# Side-chain replacements in a nanobody against a CGNR zinc finger protein

How does a binder hold a surface where acidic side chains, arginines and exposed nonpolar groups lie side by side? Charges and polar groups give up water on binding and need partners in return, while nonpolar groups need a close fit. This is the problem posed by our target, a zinc finger CGNR domain-containing protein from Streptosporangiales.

The target sequence, which may be one domain of the protein: MSSSAELIRDFVNTYDVESDTDELASPADLALWLRERDLIGPRDRATDDDLHTAHVLRAALRAALRREGGDFPTLLLQVSTRTDGAPELVPSRSGVPGGLARIAAATIGAGWDRLKVCAEGTCQWAFIDSSKNRSRSWCSMRLCGNRTKTRAYRARKRGSRRLQVSNTDTV

The starting binder, a nanobody of 116 residues: QVQLVESGGGLVQPGGRLRLSCAASGFTFRIKFMQWYRQSPGTERELVAAIGIGSGRTDYGDSVKGRFTISRDNAKTTVYLEMNSLKPEDTATYYCSAMVYGDEYWGRGTQVTVSS

This is the structural model for those sequences.
Amino acid sequence: MSSSAELIRDFVNTYDVESDTDELASPADLALWLRERDLIGPRDRATDDDLHTAHVLRAALRAALRREGGDFPTLLLQVSTRTDGAPELVPSRSGVPGGLARIAAATIGAGWDRLKVCAEGTCQWAFIDSSKNRSRSWCSMRLCGNRTKTRAYRARKRGSRRLQVSNTDTV
Amino acid sequence: QVQLVESGGGLVQPGGRLRLSCAASGFTFRIKFMQWYRQSPGTERELVAAIGIGSGRTDYGDSVKGRFTISRDNAKTTVYLEMNSLKPEDTATYYCSAMVYGDEYWGRGTQVTVSS
């Protein structure tokens, strides 16, 4: 079972901004993703409305991690008492709406403050910054950090061939 | 879970060529980028090459620029490392890694030995 921050990271990363590919392309894809993580029951199915809500939630989470604020969908939670006596937020609805509410509730869990989106604007991959001073800005220094710094003028003295892309890479 | 299997290692003479492959397999996953690392006994693991699976962007370690080429075949979920003009100092165990969601996965490695 993933931590709260890992659940959010993985949910946001179901969409890759850079390649414009989406793991959550259909209600069945959404249901499978949620079921694999025990967020819904084995017979729970997703509707087209559920898929839309998931996409809106994902976009809102990505925007929140970019410090841009998010337009969150309505997701219903209620306060319940844990076995240790502490309060917790639990879904008010079962099925896929409940599973999505559990993802939203994870924002209150530990690790939200270390959850970031890659500073390279064409990438925006979510990651957890475990560095001492929360100073990590990119999901990969080699693939994203150097690209950002290159665009900020350093590479003008080295010409246009700083990025090595194989001519045989056709896929 | 994601599994990574390297292949293509072996013994080759200086100036020779090898092509390493790293095939990724497993249940439903999303790979953001893949990398090749290498390690000789008594040294730290060294980045050799990296490729973004969606973008196709690449980067290389300084010691291999111009001699090694990383490429991908997304249909086979496989990356390759074409190694040309091999030198004895390229002798190492070569490891493949993949970033899946936010976790890094590693293969078991393949040995490359460059020797007369």
């Amino acid at each position: 079972m993933s931590s709260s921050a890992e659940l959010i990271r993985d949910f946001v990363n179901t969409y890759d901004v850079e390649s414009d590919t989406d793991e959550l392309a259909s209600p069945a894809d959404l249901a499978l993703w949620l079921r694999e993580r025990d967020l819904i029951g084995p017979r729970d199915r997703a509707t087209d409305d559920d898929l839309h809500t998931a996409h809106v939630l994902r976009a809102a989470l990505r925007a929140a991690l970019r410090r841009e604020g998010g337009d969150f969908p309505t997701l219903l939670l209620q306060v319940s008492t844990r076995t240790d006596g502490a309060p917790e937020l639990v879904p008010s609805r079962s099925g896929v709406p409940g599973g999505l509410a559990r993802i939203a509730a994870a924002t209150i869990g530990a690790g939200w403050d270390r959850l970031k989106v890659c500073a390279e604007g064409t990438c925006q991959w979510a990651f957890i910054d475990s560095s001492k001073n929360r100073s990590r800005s990119w999901c990969s220094m080699r693939l994203c950090g150097n690209r950002t710094k290159t665009r900020a003028y350093r590479a003008r003295k080295r010409g246009s061939r700083r990025l090595q892309v194989s001519n045989t890479d056709t896929v | 879970q994601v599994q990574l299997v390297e292949s293509g290692g072996g013994l080759v003479q200086p100036g020779g060529r090898l092509r390493l492959s790293c095939a990724a397999s497993g249940f439903t996953f999303r790979i953001k980028f893949m990398q090749w690392y290498r390690q000789s006994p008594g040294t730290e693991r060294e980045l050799v090459a990296a490729i973004g699976i969606g973008s196709g962007r690449t980067d290389y370690g300084d010691s291999v620029k111009g001699r090694f080429t990383i490429s991908r075949d997304n249909a086979k979920t496989t990356v390759y490392l074409e190694m040309n003009s091999l030198k004895p100092e390229d002798t190492a165990t070569y490891y493949c890694s993949a970033m899946v969601y936010g976790d890094e996965y590693w293969g078991r490695g393949t040995q490359v030995t460059v020797s007369s």

Numbering runs sequentially along each chain and follows no antibody scheme. All structures and binding effects here are computed estimates that only experiments could confirm. Each variant carries one replacement in the binder and is compared with the parent, the best design up to that point.

## Thr28 to Asn

Thr28, in the binder's first binding loop (CDR1), has no steady contact with the target. Would Asn here loosen the modelled grip?

Yes, drastically, and the parent stays. The variant has no reliable bound arrangement. The contacts do not explain this, though the branched threonine may help shape the loop.

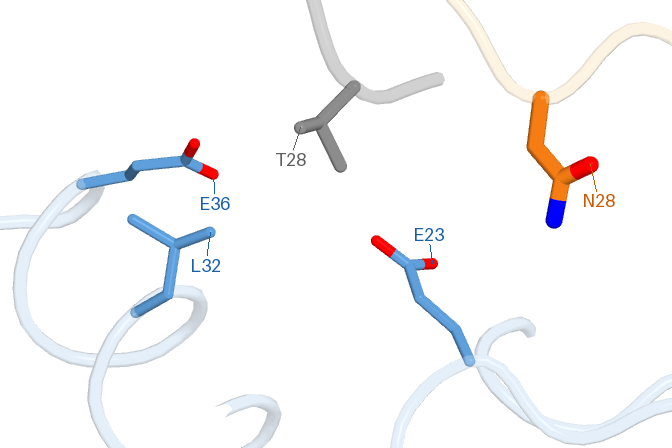
Thr28 to Asn, overlaid on the parent's pose near target Glu23, Leu32 and Glu36, with the old side chain gray, the new one orange and target residues blue. Only one of the repeated predictions is pictured each time, with dashes for its possible hydrogen bonds; the text counts only contacts that most of the models share.

## Ala50 to Lys

Ala50, in CDR2, rests against target Leu143. Is complex formation predicted to be favoured or disfavoured by Lys?

Strongly disfavoured, so Ala50 stays. No convincing complex emerges. A long, charged side chain probably fits poorly where a methyl group meets a leucine, and nearby target Arg142 may repel it.

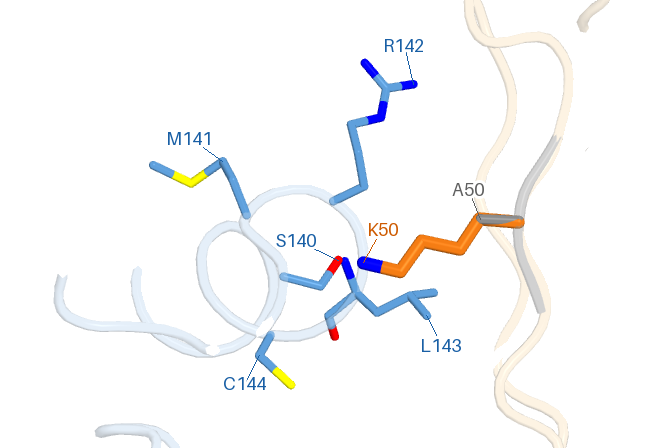
Ala50 to Lys, overlaid on the parent's pose beside target Ser140 through Cys144.

## Phe27 to Lys

Phe27, in CDR1, lies against target Glu36. What would you expect from Lys in its place?

Expect stronger binding, probably; this variant becomes the parent. Lys27 forms a salt bridge with Glu36, although binder Arg57 loses its hydrogen bond to the backbone of target Leu143. A positive amine likely suits the carboxylate better than a phenyl ring does.

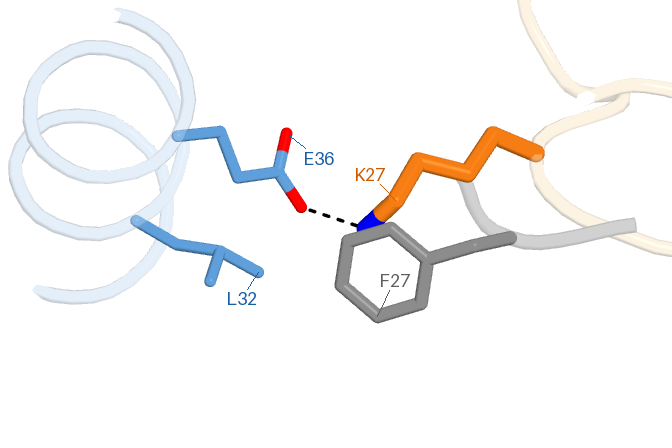
Phe27 to Lys, with target Leu32 and Glu36.

## Phe33 to Asp

The binder's Phe33, in CDR1, presses on target Ser140 and Leu143. Does the Asp variant lose predicted affinity?

Yes, affinity is lost, and Phe33 is kept. Asp33 still meets Leu143 but no longer reaches Ser140. It likely covers less of this patch than the ring, and a leucine offers its charge nothing.

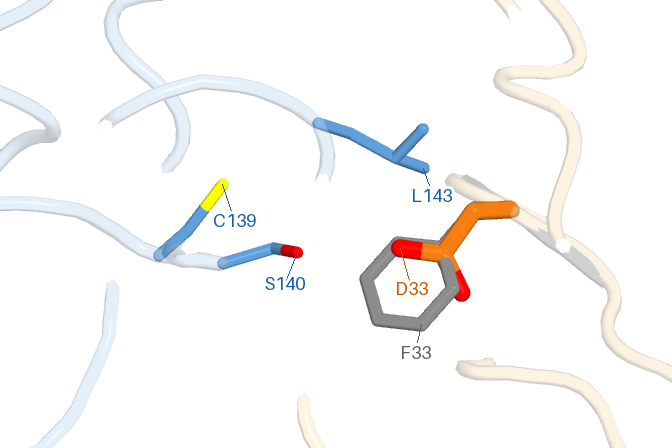
Phe33 to Asp, with target Cys139, Ser140 and Leu143.

## Tyr101 to Ile

Tyr101, in CDR3, sits against target Asp10 and Asn13. Its side chain hydrogen-bonds to target Glu23 and Trp33, and its backbone to Asn13 and Trp125. Does Ile compromise predicted recognition?

Yes, severely, so the parent is unchanged. The variant finds no dependable placement. Isoleucine has neither the ring's reach nor its hydroxyl, which presumably leaves this polar pocket unsatisfied.

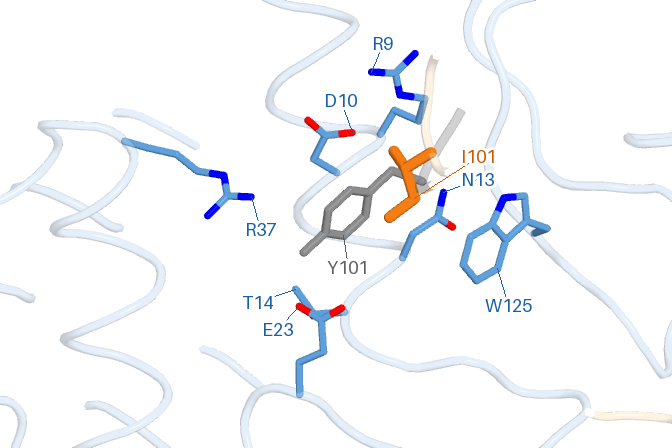
Tyr101 to Ile, among target Arg9, Asp10, Asn13, Thr14, Glu23, Arg37 and Trp125.

## Asp59 to Trp

Asp59, in CDR2, leans on target Arg142 and forms a salt bridge with it. If the Trp variant were made, would it be expected to lose grip?

No, its predicted grip tightens, and it becomes the parent. The binder shifts so that Trp59 lies on target Leu143 and hydrogen-bonds to its backbone. Binder Gln35 also reaches Leu143, while Phe33 leaves target Ser140. Covering the leucine may be worth more than an exposed ion pair.

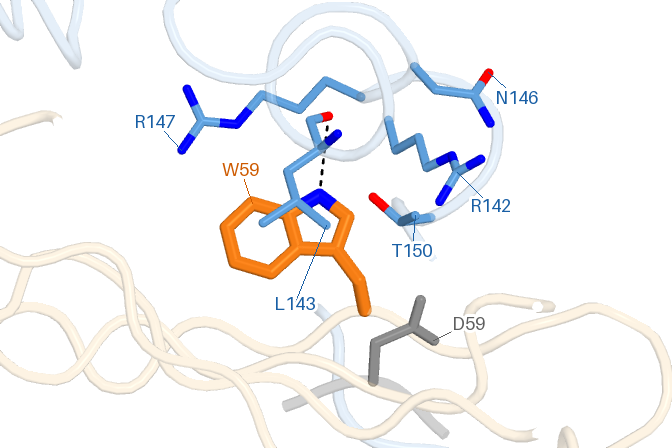
Asp59 to Trp, with target Arg142, Leu143, Asn146, Arg147 and Thr150.

## Met99 to Glu

Met99, in CDR3, only grazes target Trp125, Cys139 and Ser140. Does Glu favour or disfavour the modelled complex?

It disfavours it heavily, and Met99 remains. Glu99 finds no steady partner. Binder Trp59 and Tyr101 gain hydrogen bonds to target Asp169 and Arg9 respectively, but Gln35 leaves Leu143 and Tyr101 loses its backbone bond to Trp125. An unpaired charge beside this largely nonpolar patch is probably costly.

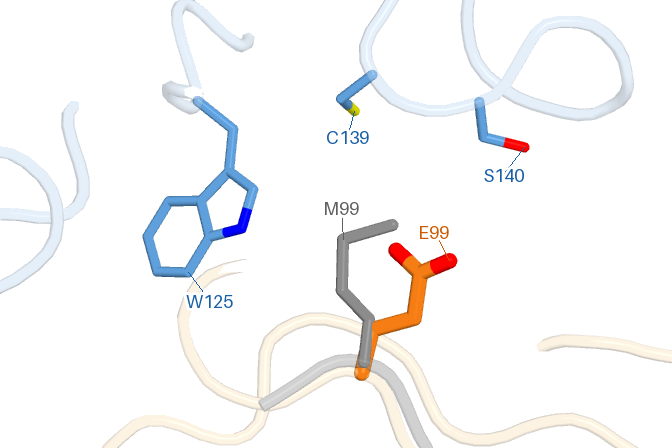
Met99 to Glu, with target Trp125, Cys139 and Ser140.

## Phe33 to Leu

In the present parent, binder Phe33 contacts target Cys139 and Leu143. What would you expect from Leu?

Expect much weaker binding; Phe33 stays. The model cannot settle on a complex. Since Asp also falls short here, the position seems to need the ring's size and flat shape, beyond mere nonpolar character.

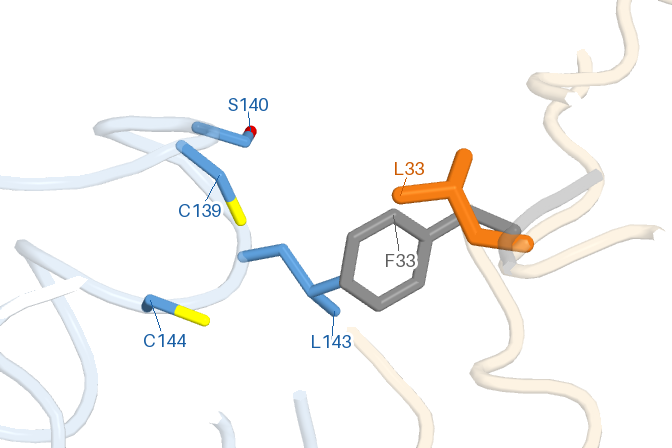
Phe33 to Leu, with target Cys139, Ser140, Leu143 and Cys144.

## Lys32 to Leu

Lys32, in CDR1, forms salt bridges with target Asp16 and Glu18 and lies along Trp125. Does the Leu variant lose computed affinity?

Yes, a great deal, and it is set aside. Its position on the target becomes uncertain. Leucine could mimic the hydrocarbon stem of lysine, but the acids would lose their positive partner, which is the likely cost.

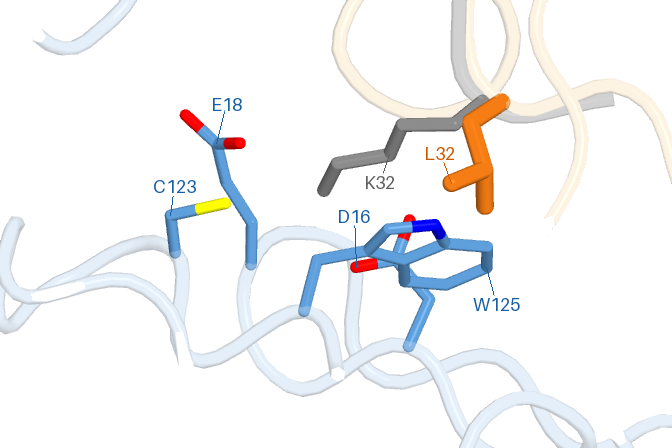
Lys32 to Leu, overlaid on the parent's pose with target Asp16, Glu18, Cys123 and Trp125.

## Phe29 to Leu

Phe29, in CDR1, just brushes target Glu23. Does Leu compromise recognition in the model?

No, predicted recognition improves, and Leu29 joins Lys27 and Trp59 in the parent. Leu29 makes no steady target contact, and binder Tyr101 stops packing against target Asn13. These contacts do not account for the gain; perhaps the smaller residue lets CDR1 settle differently.

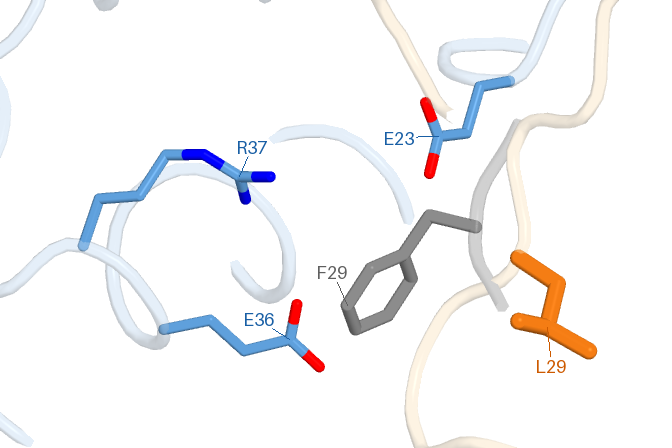
Phe29 to Leu, with target Glu23, Glu36 and Arg37.

## Gly54 to Asn

Gly54, in CDR2, makes only glancing contact with target Ser19. Would the Asn variant be predicted to lose grip?

No, its grip stays about the same, so the parent keeps Gly54. Asn54 rests on target Thr21, and binder Phe33 picks up target Cys144. This edge of the interface seems to have room for the side chain but little to reward it with.

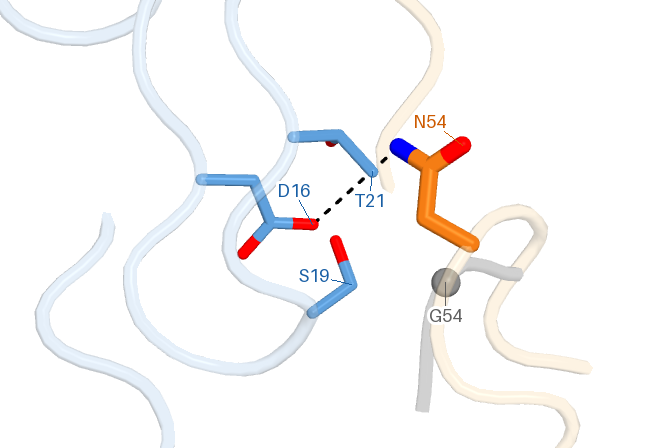
Gly54 to Asn, with target Asp16, Ser19 and Thr21.

## Lys32 to Phe

Binder Lys32 still pairs with target Asp16 and Glu18 while touching Trp125. Is the predicted complex favoured or disfavoured by Phe?

Sharply disfavoured, and Lys32 is retained. No trustworthy binding geometry appears. A ring might in principle stack on the tryptophan, but like leucine it cannot balance the acids.

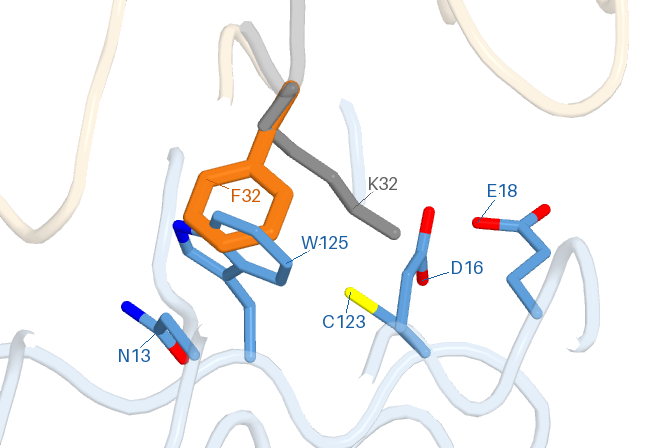
Lys32 to Phe, overlaid on the parent's pose with target Asn13, Asp16, Glu18, Cys123 and Trp125.

## Tyr101 to His

Binder Tyr101 now fits against target Asp10 and Glu23 and hydrogen-bonds to Glu23, Trp33 and Arg37, with backbone bonds to Asn13 and Trp125. What would you expect from His?

Far weaker binding is likely, so Tyr101 stays. His101 touches target Arg9 and Asp10 and bonds to Arg9 through its backbone, but the tyrosine's hydrogen bonds are gone. New contacts from binder Arg30 to Glu23 and Met99 to Cys139 do not compensate. Like isoleucine, histidine is probably too short to reach the hydroxyl's partners.

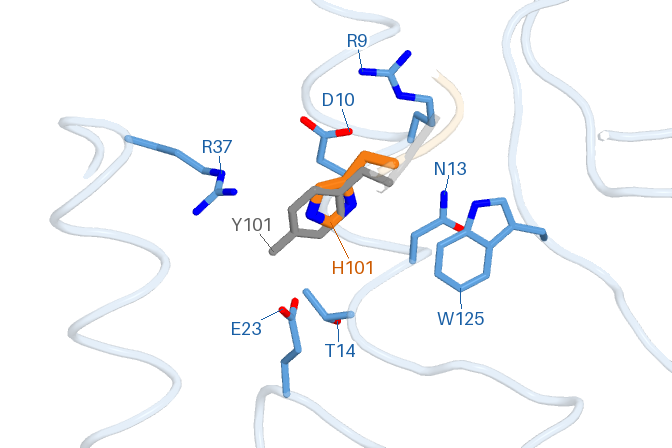
Tyr101 to His, among target Arg9, Asp10, Asn13, Thr14, Glu23, Arg37 and Trp125.

## Gly102 to Asp

Gly102, in CDR3, skims target Arg9, Asp10, Asn13 and Trp125. Does the Asp variant lose predicted affinity?

Yes, by a wide margin, and Gly102 is kept. Asp102 contacts target Arg9 and Phe127, hydrogen-bonds to the Ile128 backbone and forms a salt bridge with Arg136. However, binder Tyr101 trades its backbone bond to Asn13 for simple packing. Glycine's small size or flexibility may be what seats its neighbour properly.

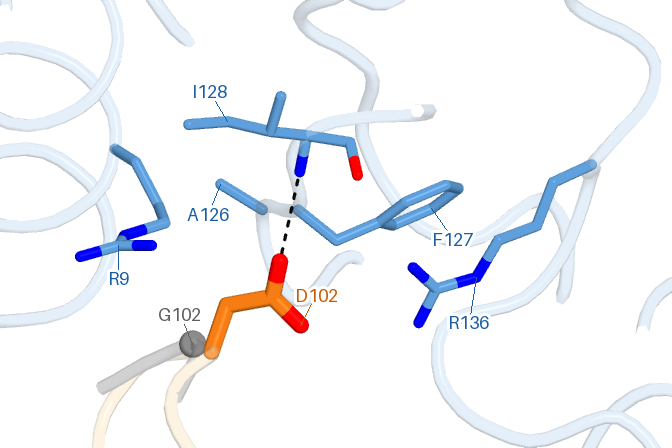
Gly102 to Asp, with target Arg9, Ala126, Phe127, Ile128 and Arg136.

## Lys32 to Asp

Binder Lys32 offers a positive charge to target Asp16 and Glu18, next to Trp125. Does Asp compromise modelled recognition?

Yes, badly, and the parent stands. The variant has no well-defined place on the target. Asp would face like charges, and together with the Leu and Phe results this suggests that the position depends on a positive group.

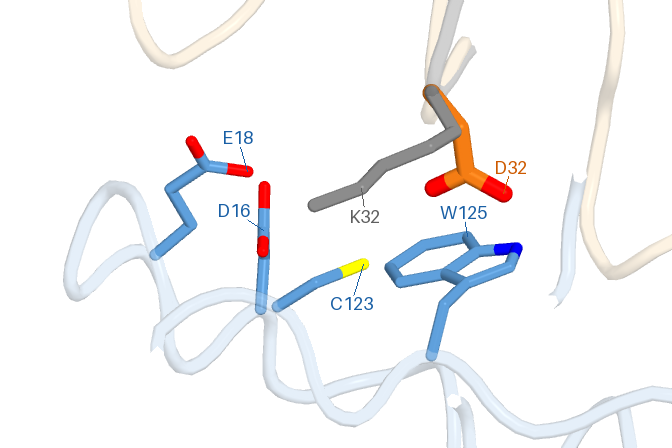
Lys32 to Asp, overlaid on the parent's pose with target Asp16, Glu18, Cys123 and Trp125.

## Trp59 to Asp

Binder Trp59 covers target Leu143 and hydrogen-bonds to its backbone. With Leu29 now present, would a return to Asp loosen the computed grip?

Yes, it loosens, so Trp59 stays. The binder moves, and Asp59 regains its packing and salt bridge with target Arg142 and hydrogen-bonds to Asn146. Binder Arg30 and Phe33 gain contacts with Glu23 and Ser140 respectively. The swap favours Trp in both directions, which supports the value of covering Leu143.

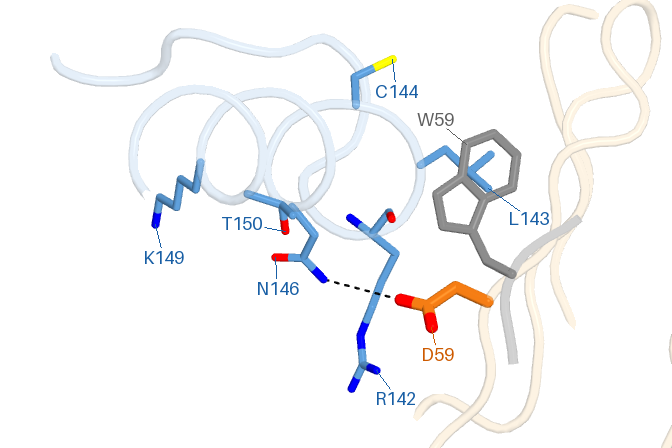
Trp59 to Asp, with target Arg142, Leu143, Cys144, Asn146, Lys149 and Thr150.

## Arg30 to Thr

Arg30, in CDR1, hydrogen-bonds to the backbone of target Asn13, Thr14 and Thr21 and to the Thr21 side chain, and it touches Trp125. Is the computed complex favoured or disfavoured by Thr?

Greatly disfavoured, and Arg30 remains. Thr30 scarcely reaches target Glu23, and the binder slides. Its Lys27 pairs with Glu36 in place of a hydrogen bond from Thr28, Phe33 moves from Cys139 to Ser140, and Trp59 meets Arg142 but loses its bond to Leu143. Threonine likely cannot replace arginine's long reach and fan of hydrogen-bond donors.

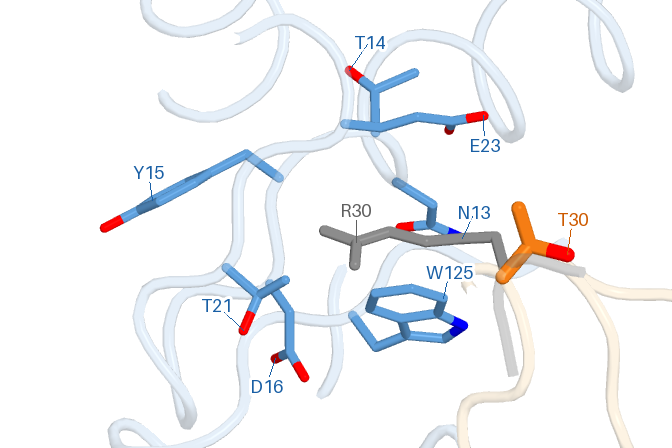
Arg30 to Thr, with target Asn13 through Asp16, Thr21, Glu23 and Trp125.

## Gly56 to Ile

Gly56, in CDR2, has no lasting contact with the target. What would you expect from Ile?

Expect weaker binding, most likely; Gly56 stays. Ile56 finds no steady partner either, but the binder shifts. Its Trp59 leaves target Leu143 for Arg142, while Arg30 gains Glu23 and Phe33 gains Ser140. A branched residue may reshape the turn and so displace the tryptophan.

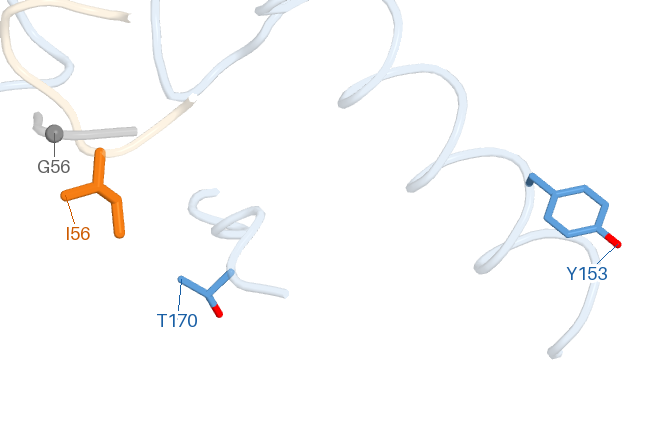
Gly56 to Ile, with target Tyr153 and Thr170.

## What this target wants from a binder

The best design carries Phe27 to Lys, Phe29 to Leu and Asp59 to Trp. It is predicted to bind far better than the starting nanobody, with a confidently modelled interface.

Its sequence: QVQLVESGGGLVQPGGRLRLSCAASGKTLRIKFMQWYRQSPGTERELVAAIGIGSGRTWYGDSVKGRFTISRDNAKTTVYLEMNSLKPEDTATYYCSAMVYGDEYWGRGTQVTVSS

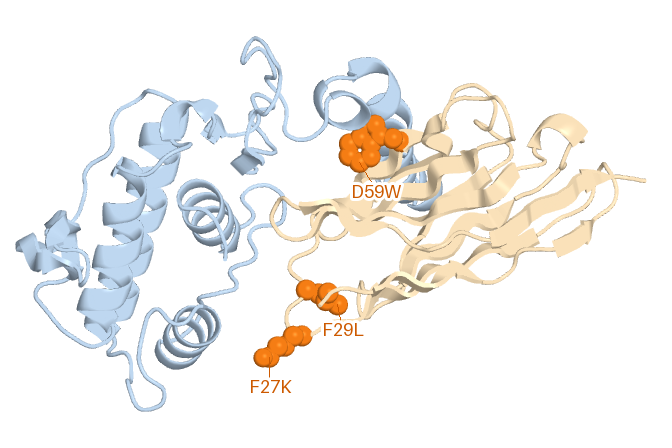
The final complex, with the target pale blue, the binder pale orange and side chains that differ from the start as orange spheres.

Along the target's acidic loop, the predictions favour long, positive side chains: binder Lys32 for Asp16 and Glu18, and Arg30 for the neighbouring backbone. Binder Arg57 also pairs with Glu18, and Asp103 with target Arg9, though neither is varied here. In the polar pocket of target Glu23, Trp33 and Arg37, they favour Tyr101, with Gly102 beside it.

Around target Leu143, they favour aromatic cover from binder Phe33 and Trp59, with a small Ala50. Lys27 and Leu29 are preferred to phenylalanines, although neither holds a steady target contact in the final model, where binder Thr28 bonds to Glu36.

The predictions argue against removing the charge at binder position 32, shortening Arg30 or Tyr101, and adding charges at 33, 50 or 99. They also warn against assuming that Thr28, Gly56 or Gly102 is free to change because it touches little. New contacts appear to be worth having only when the central ones stay in place.